The target is a DUF4168 domain-containing protein from Flammeovirga, and the sequence used here may be one domain of it: MKKYFIILFAVLTTLTAFGQQKKNGKQKKSAFFATEFAQEFSLSKEVETKVYEIKLSQMDEAQVVFKAKKSNEITPEEAKAQLKVINKKYSKMILIESKVNQKEYYAFVKELQPKMKEVK

The site is a largely helical surface where hydrophobic side chains lie among lysines and glutamates. Facing it is a nanobody, which starts as: QVKLQQSGGGLVQPGGSLRLSCAASESISSFSVMGWYRQAPGNQRELVATIFGRTVTVYADSVKGRFTISRDNAKNTVYLQMNNLEPGDTAVYYCNLERLSSSGNVDDYWGQGTQVTVSS

Backbone model:
Amino acid sequence: MKKYFIILFAVLTTLTAFGQQKKNGKQKKSAFFATEFAQEFSLSKEVETKVYEIKLSQMDEAQVVFKAKKSNEITPEEAKAQLKVINKKYSKMILIESKVNQKEYYAFVKELQPKMKEVK
Amino acid sequence: QVKLQQSGGGLVQPGGSLRLSCAASESISSFSVMGWYRQAPGNQRELVATIFGRTVTVYADSVKGRFTISRDNAKNTVYLQMNNLEPGDTAVYYCNLERLSSSGNVDDYWGQGTQVTVSS
């Protein structure tokens, strides 16, 4: 007599830092960024939560630019220029809140970018 | 051209409170960044508090828990409530409003400055 073997998949998820239902892509990407950032630099939960808020606001503002480009209200060149300003502004805010070294921060962002694209 | 009129500074004893006001000549809803900076003699201008987007606030560590930035869109005014003032808060305070142009430039507006002096 052979018993059935139960295969247990242990899926280790580390993306539960905020303890809320993840609804849309902006919230998922922002939570992923904040969690990975706080883990990389050993940041407090308070700082992680603030970074999540900052990142979500950055994505909201960028979405306005992407929609304007898609509808031809602005040119691709104008959209690129606007996104550069938006990204610089929000990076400054994250640096102020986290106190992470600027060179290390930009290296982290560059390294994380491919993984950010996969978060949906 | 947007004009920013500041008020509410002055001389106060340690532990006292002041509220700074920054009234804009047009709707503040068109600005994506609203903030307060200060400069003491011999120092660089430093960030005190800022509002990014609709709800994100950032404070300098030296003022967290004592200062509160807020806005009143109906009055086109940005406020800085300063409680439990210390001699180290003595500076000229400047309000700053920023908005992004379609070409990707930052339109940057500054108030005239308001002296705050904390002395016994």
């Amino acid at each position: 007599m052979k018993k059935y073997f139960i295969i247990l998949f242990a899926v280790l998820t580390t993306l539960t830092a905020f303890g809320q239902q993840k609804k849309n892509g902006k919230q998922k990407k922002s939570a992923f960024f904040a969690t990975e950032f706080a883990q990389e630099f050993s940041l407090s939960k308070e700082v992680e939560t603030k970074v999540y808020e900052i990142k979500l606001s950055q994505m909201d503002e960028a979405q306005v630019v992407f929609k304007a480009k898609k509808s031809n209200e602005i040119t691709p060149e104008e959209a690129k220029a606007q996104l550069k300003v938006i990204n610089k502004k929000y990076s400054k805010m994250i640096l102020i809140e986290s106190k992470v070294n600027q060179k290390e921060y930009y290296a982290f962002v560059k390294e994380l970018q491919p993984k950010m694209k996969e978060v949906k | 051209q947007v004009k920013l009129q500041q008020s509410g500074g002055g001389l106060v004893q340690p532990g006292g409170s002041l509220r700074l006001s920054c009234a804009a000549s047009e709707s503040i809803s068109s600005f994506s960044v609203m903030g307060w900076y200060r400069q003491a003699p011999g120092n660089q201008r430093e960030l005190v508090a800022t509002i990014f987007g609709r709800t994100v606030t950032v404070y300098a560590d030296s003022v967290k828990g004592r200062f509160t930035i807020s806005r009143d869109n109906a009055k086109n005014t940005v406020y800085l409530q300063m409680n439990n003032l210390e001699p180290g808060d003595t500076a000229v305070y400047y309000c700053n409003l920023e908005r992004l142009s379609s070409s990707g430039n930052v339109d940057d507006y500054w108030g005239q400055g308001t002296q705050v002096t904390v002395s016994s």

All structures and binding effects here are computed estimates that experiments would have to confirm. Residues are numbered sequentially along each chain, without an antibody scheme.

At the start, all three binding loops take part. Ser32 and Val33 in CDR1 meet target Lys89. Phe52 in CDR2 rests on target Lys89, Tyr90 and Met93, while Leu100 in CDR3 covers target Gln82, Val85 and Ile86. We compare each trial with the current lead, the best design so far.

## Trial 1

Y59L+L100K+S102T+S103R, spanning CDR2 and CDR3, underperforms the starting design in silico. The variant has no reliable pose. Putting a charged lysine where binder Leu100 meets the target's hydrophobic Val85 and Ile86 could be costly, but the four replacements cannot be separated.

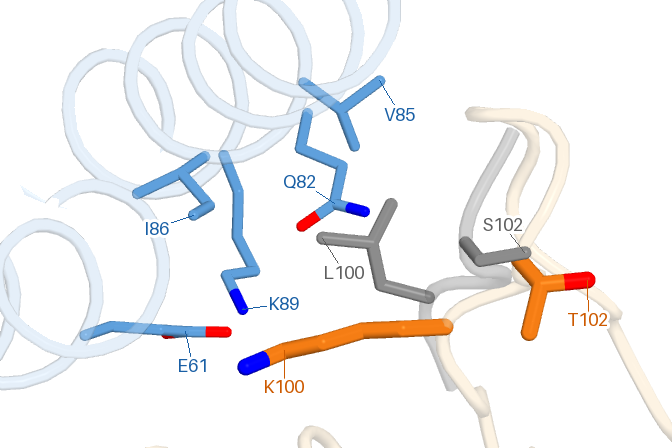
L100K and S102T are laid onto the earlier pose near target Gln82, Val85 and Ile86, with old side chains gray, new ones orange and target residues blue. The close-ups each come from a single predicted structure, whose polar contacts are dashed; some don't hold up in repeat predictions, and the text doesn't count them.

## Trial 2

S103Y, in CDR3, is predicted to be harmful. The serine only grazes target Ala81, and the tyrosine variant cannot be placed with confidence. A rigid ring may fit poorly here, though no contact shows this.

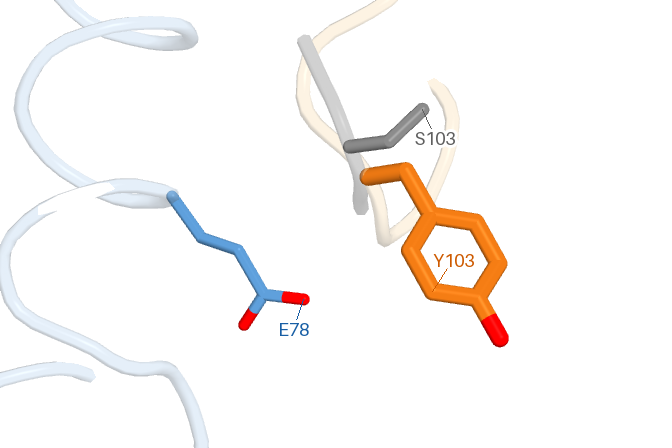
S103Y is laid onto the earlier pose near target Glu78.

## Trial 3

S102R brings a large predicted gain and becomes the current lead. This CDR3 position keeps its backbone hydrogen bond to target Gln82, and the longer side chain now reaches target Glu78. A positive arginine against an acidic residue plausibly outweighs the loss of binder Ser32's hydrogen bond to target Lys89.

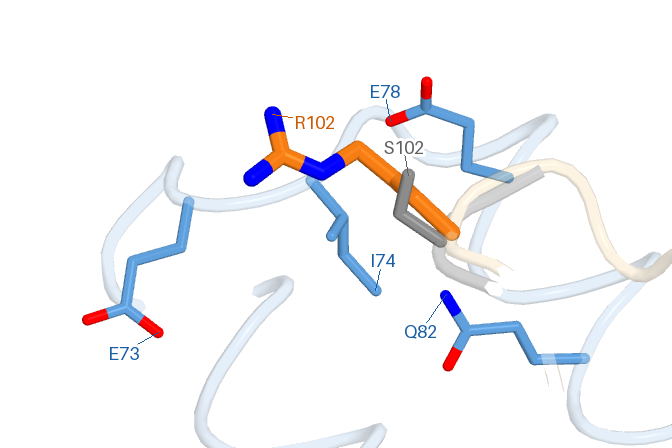
S102R is shown with target Glu73, Ile74, Glu78 and Gln82.

## Trial 4

With V33T in CDR1, the modelled interaction gets stronger, and we carry it forward. Valine simply rests against target Lys89, whereas threonine hydrogen-bonds to it. The two are nearly the same shape, so the likely benefit is a polar bond gained without extra bulk.

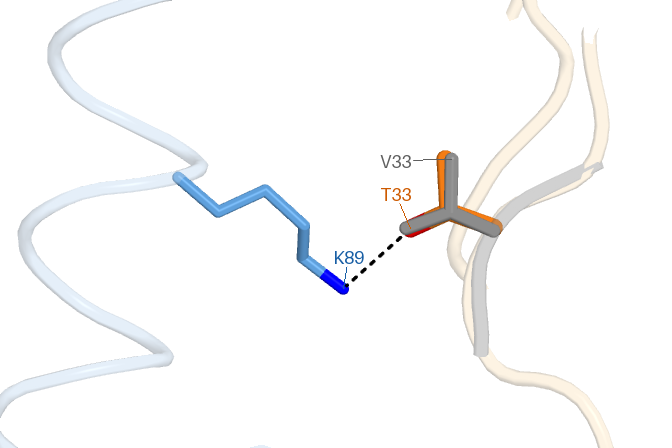
V33T appears beside target Lys89.

## Trial 5

S103R is predicted to be harmless but no improvement, so the current lead stays. Like serine, arginine only brushes target Glu78 and Ala81, which may leave its charge little to do. Binder Val106 picks up contact with target Val85, to no evident benefit.

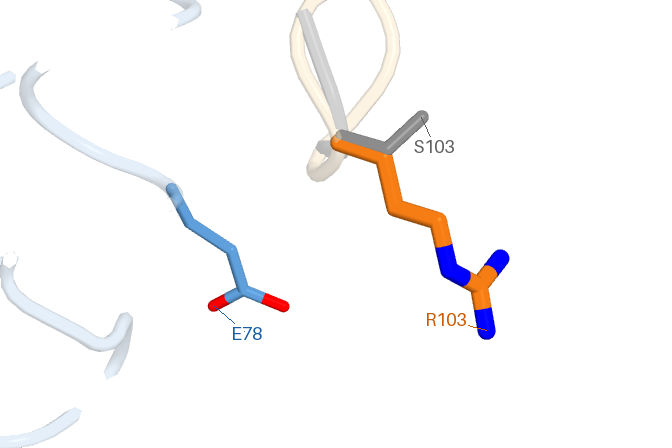
S103R is drawn near target Glu78.

## Trial 6

F52Y is predicted to be severely damaging. In the current lead, this CDR2 phenylalanine sits against target Ile54, Tyr90 and Met93; with tyrosine, no dependable pose emerges. The only addition is a hydroxyl, which may find neither room nor a partner in that hydrophobic patch.

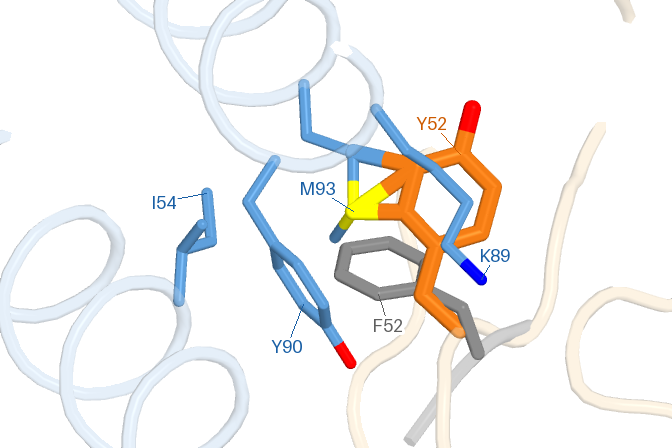
F52Y is shown among target Ile54, Lys89, Tyr90 and Met93.

## Trial 7

F52A+G53L+L100I+S103R outperforms the current lead in silico, and all four replacements are kept. The nanobody shifts on the target. In CDR2, Ala52 retains only target Tyr90 of the phenylalanine's partners. Binder Leu53, replacing a glycine that hardly made contact, lies against target Asp60 and forms a backbone hydrogen bond to target Ser57.

In CDR3, Ile100 trades target Gln82 and Val85 for Glu61 and Val64 while keeping Ile86, and binder Arg103 remains peripheral. Binder Ser32 gains a hydrogen bond to target Glu61, while binder Arg102 loses its bonds to target Glu73 and Glu78. Removing the large ring may let the loops settle differently, but no single replacement can take the credit.

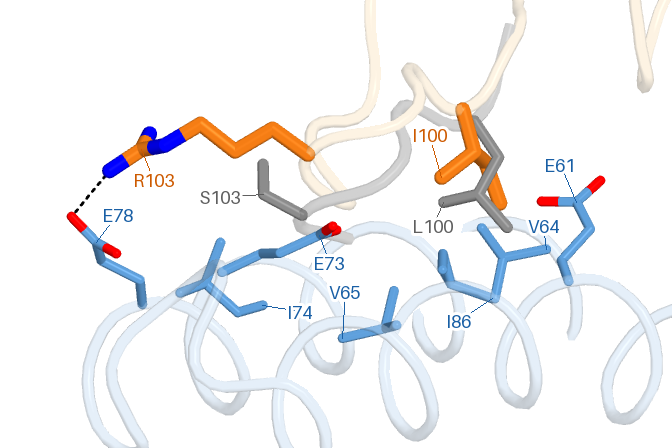
L100I and S103R are shown near target Glu61, Val64, Glu73 and Ile86, with the old binder laid onto the new pose.

## Trial 8

S32L+L53W+R102K+V106I gives a large predicted loss. Three hydrogen bonds disappear: binder position 32 to target Glu61, and the backbone bonds from binder positions 53 and 106 to target Ser57 and Gln82. Binder position 102 scarcely makes contact either way. The bulkier side chains may together hold these polar partners apart.

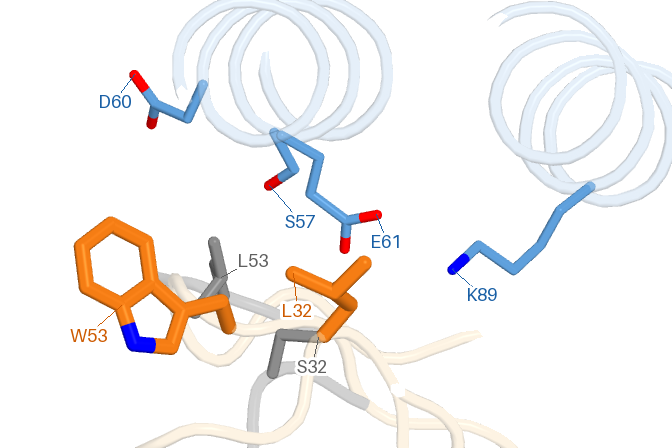
L53W and S32L appear with target Ser57, Asp60, Glu61 and Lys89.

## Trial 9

With S30P, the modelled interaction gets weaker. Neither residue at this CDR1 position contacts the target steadily, yet the pose moves and binder Ser32 lets go of target Glu61. Proline restricts the backbone, so it may act by reshaping the loop.

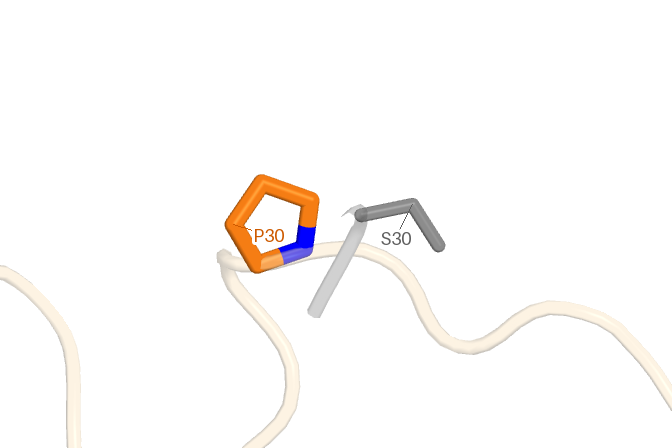
S30P is shown with no target residue close enough to draw.

## Trial 10

S32K underperforms by a wide margin in silico. Lysine still touches target Glu61 but lacks the serine's hydrogen bond, and binder Val106 loses target Ile86. Opposite charges do not guarantee a salt bridge; the spacing here seems to suit a short hydroxyl side chain.

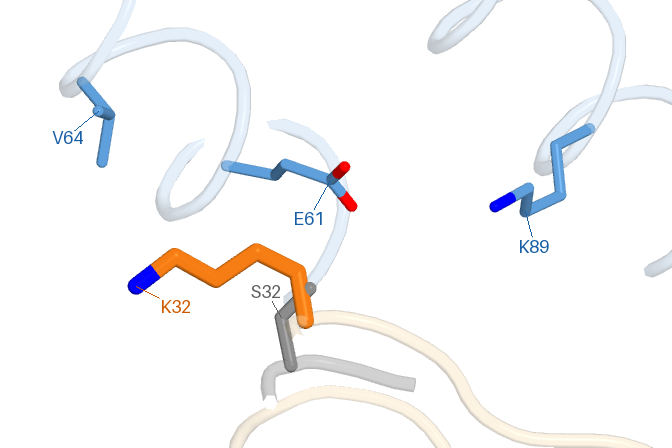
S32K is drawn with target Glu61, Val64 and Lys89.

## Trial 11

M34V is predicted to be advantageous and joins the current lead. Neither side chain has a steady target partner, so contacts do not explain the result. This CDR1 position usually points into a nanobody's core, where valine might support the loop differently.

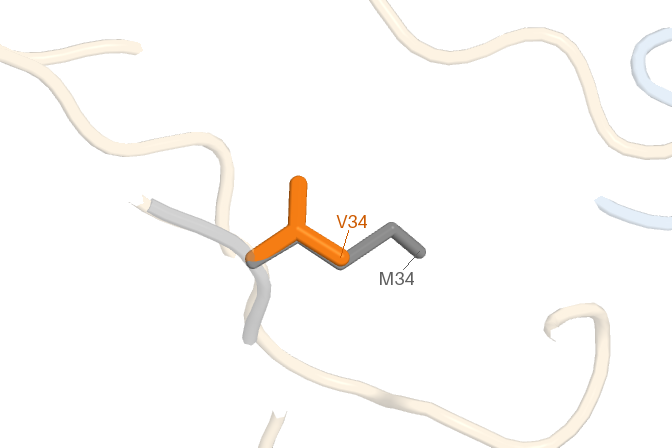
M34V is shown with the old binder laid onto the new pose and no target residue within drawing range.

## Trial 12

T57H, in CDR2, is predicted to be very harmful. Its backbone hydrogen bond to target Lys50 survives, but the nanobody moves, and binder Ser32 and Thr33 both lose hydrogen bonds to target Glu61. New packing against target Met93, Gln82 and Val85 apparently cannot compensate.

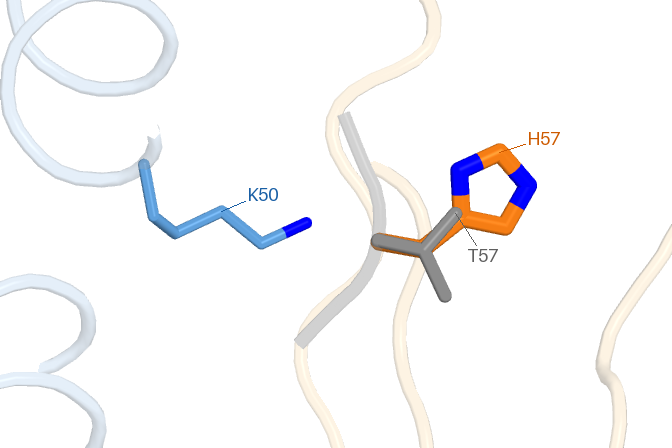
T57H appears beside target Lys50.

## Trial 13

S29D is predicted to be tolerated, with essentially no change, and is not kept. Neither serine nor aspartate engages the target steadily from this part of CDR1, which probably explains why the added charge matters little.

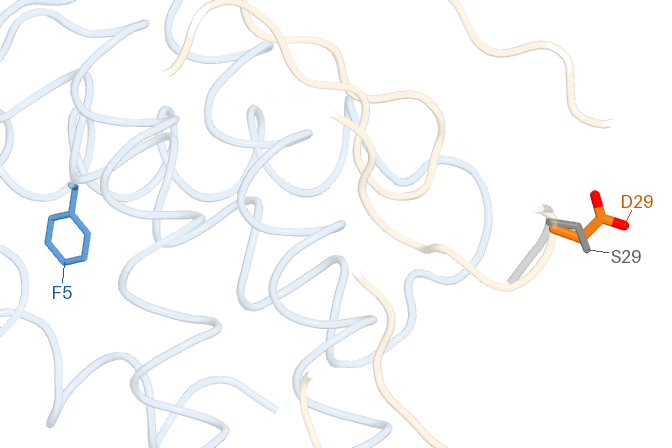
S29D is shown with target Phe5.

## Trial 14

T50H makes the modelled interaction much weaker. Both side chains at this CDR2 position touch target Met93, but with histidine the pose changes, and binder Ser32 and Thr33 again lose their bonds to target Glu61. The larger ring may push the interface out of register.

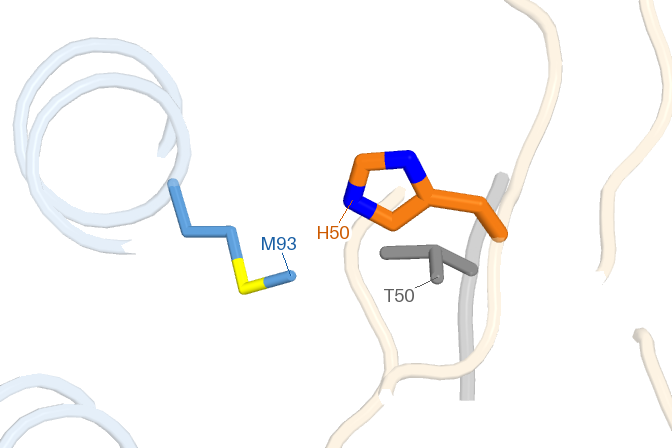
T50H is drawn against target Met93.

## Trial 15

L53Y produces a large predicted loss. Tyrosine preserves the leucine's backbone bond to target Ser57 and its packing against target Asp60 and Glu61. The cost seems to fall on CDR1, where Thr33 loses its hydrogen bond to target Glu61 and Ser32 its packing there, perhaps through crowding by the ring.

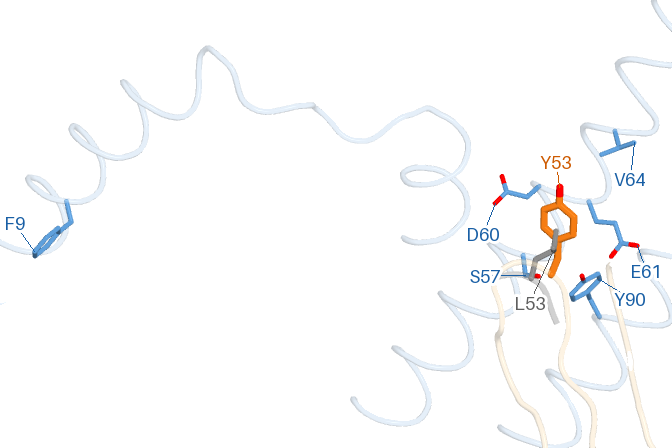
L53Y is shown among target Ser57, Asp60, Glu61 and Val64.

## Trial 16

T33E is predicted to be highly damaging. The threonine hydrogen-bonds to both Glu61 and Lys89 of the target, as a hydroxyl can donate and accept at once. Glutamate merely leans on that lysine in a shifted pose, and repulsion from target Glu61 is a plausible cause.

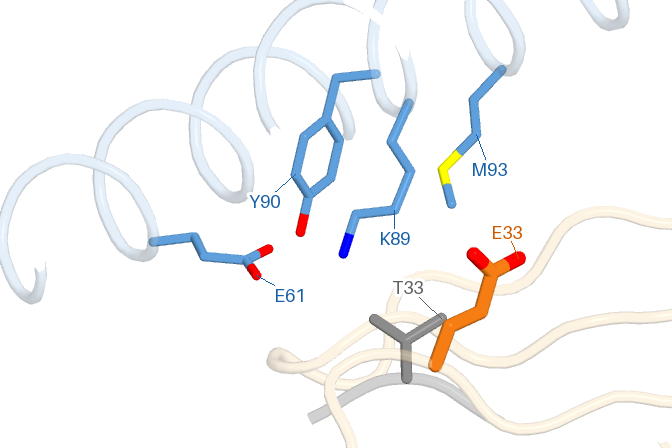
T33E appears with target Glu61, Lys89, Tyr90 and Met93.

## Trial 17

S32D+L53S+I100L+R103S heavily underperforms in silico. Binder Asp32 puts a negative charge beside target Glu61, and binder Ser53 bonds to that glutamate instead of target Ser57. In the altered pose, binder Leu100 returns to target Gln82 and Val85, and binder Ser103 lacks the bond arginine now makes to target Glu73's backbone. Charge repulsion may contribute, but it is not isolated.

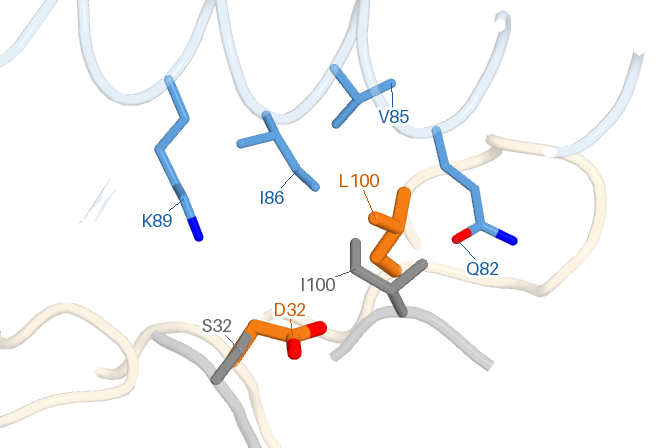
I100L and S32D are shown near target Gln82, Val85, Ile86 and Lys89, with the old binder laid onto the new pose.

## Trial 18

With S32K+R54K+I100R+V106I, the modelled interaction gets far weaker. There is no trustworthy pose to inspect. S32K is already a predicted loss alone, and I100R may add to it by bringing a charge against target Val64 and Ile86. Binder Arg54's salt bridge to target Asp60 is also at stake.

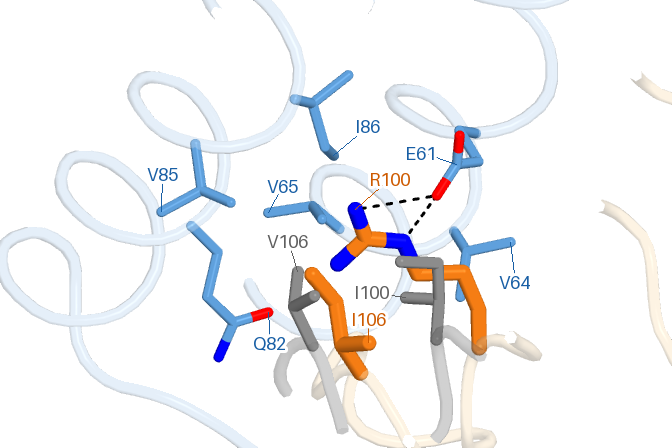
I100R and V106I are drawn with target Glu61, Val64, Val85 and Ile86.

## Trial 19

T33Y is predicted to be very harmful. The variant cannot be positioned reliably. Tyrosine has a hydroxyl too, but probably carries it too far out to link target Glu61 and Lys89 as threonine does.

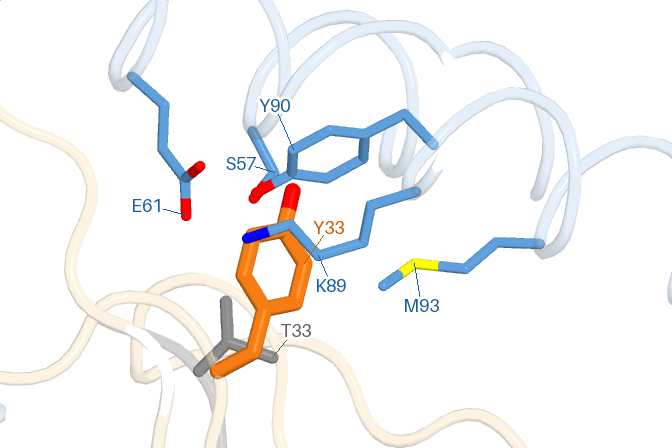
T33Y is laid onto the earlier pose near target Glu61, Lys89 and Tyr90.

## What the predictions favor

The best design overall comes from trial 11 and far outperforms the start in silico, with a confidently modelled interface. It carries V33T+M34V+F52A+G53L+L100I+S102R+S103R and reads: QVKLQQSGGGLVQPGGSLRLSCAASESISSFSTVGWYRQAPGNQRELVATIALRTVTVYADSVKGRFTISRDNAKNTVYLQMNNLEPGDTAVYYCNLERISRRGNVDDYWGQGTQVTVSS

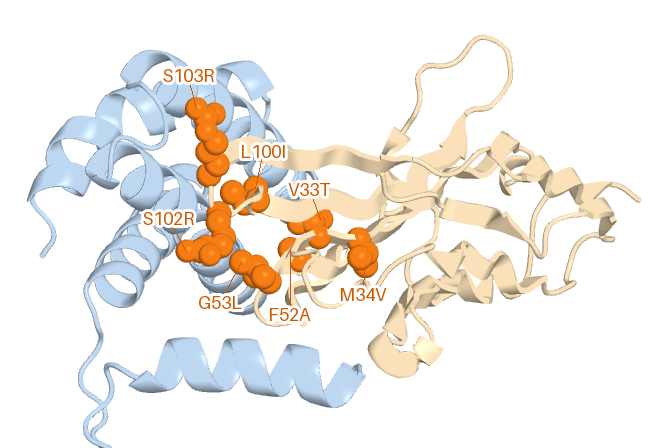
The whole final complex shows the target in pale blue and the binder in pale orange, with side chains that differ from the start as orange spheres.

The predictions favor small hydroxyl side chains at binder positions 32 and 33, both bonding to target Glu61, with Thr33 also reaching target Lys89. Beside them, valine is preferred to methionine at 34.

Around this polar center, they favor modest aliphatic side chains: binder Ile100 and Val106 across target Val64, Val85 and Ile86, binder Val58 on target Ile54, Met93 and Ile96, and binder Ala52 together with Leu53. Threonine is preferred to histidine at binder positions 50 and 57. Modelled salt bridges join binder Arg54, Asp61 and Glu98 to target Asp60, Lys99 and Lys89, respectively, though none is tested alone. Binder Arg102 is a large predicted gain in the early pose, but its role after the shift is unclear.

The predictions argue against charge at binder positions 32 and 33, tyrosine at 33, 52, 53 or 103, proline at 30 and, less certainly, positive charge at 100. Above all, they favor preserving CDR1's hold on target Glu61, which replacements even in a neighboring loop can disturb.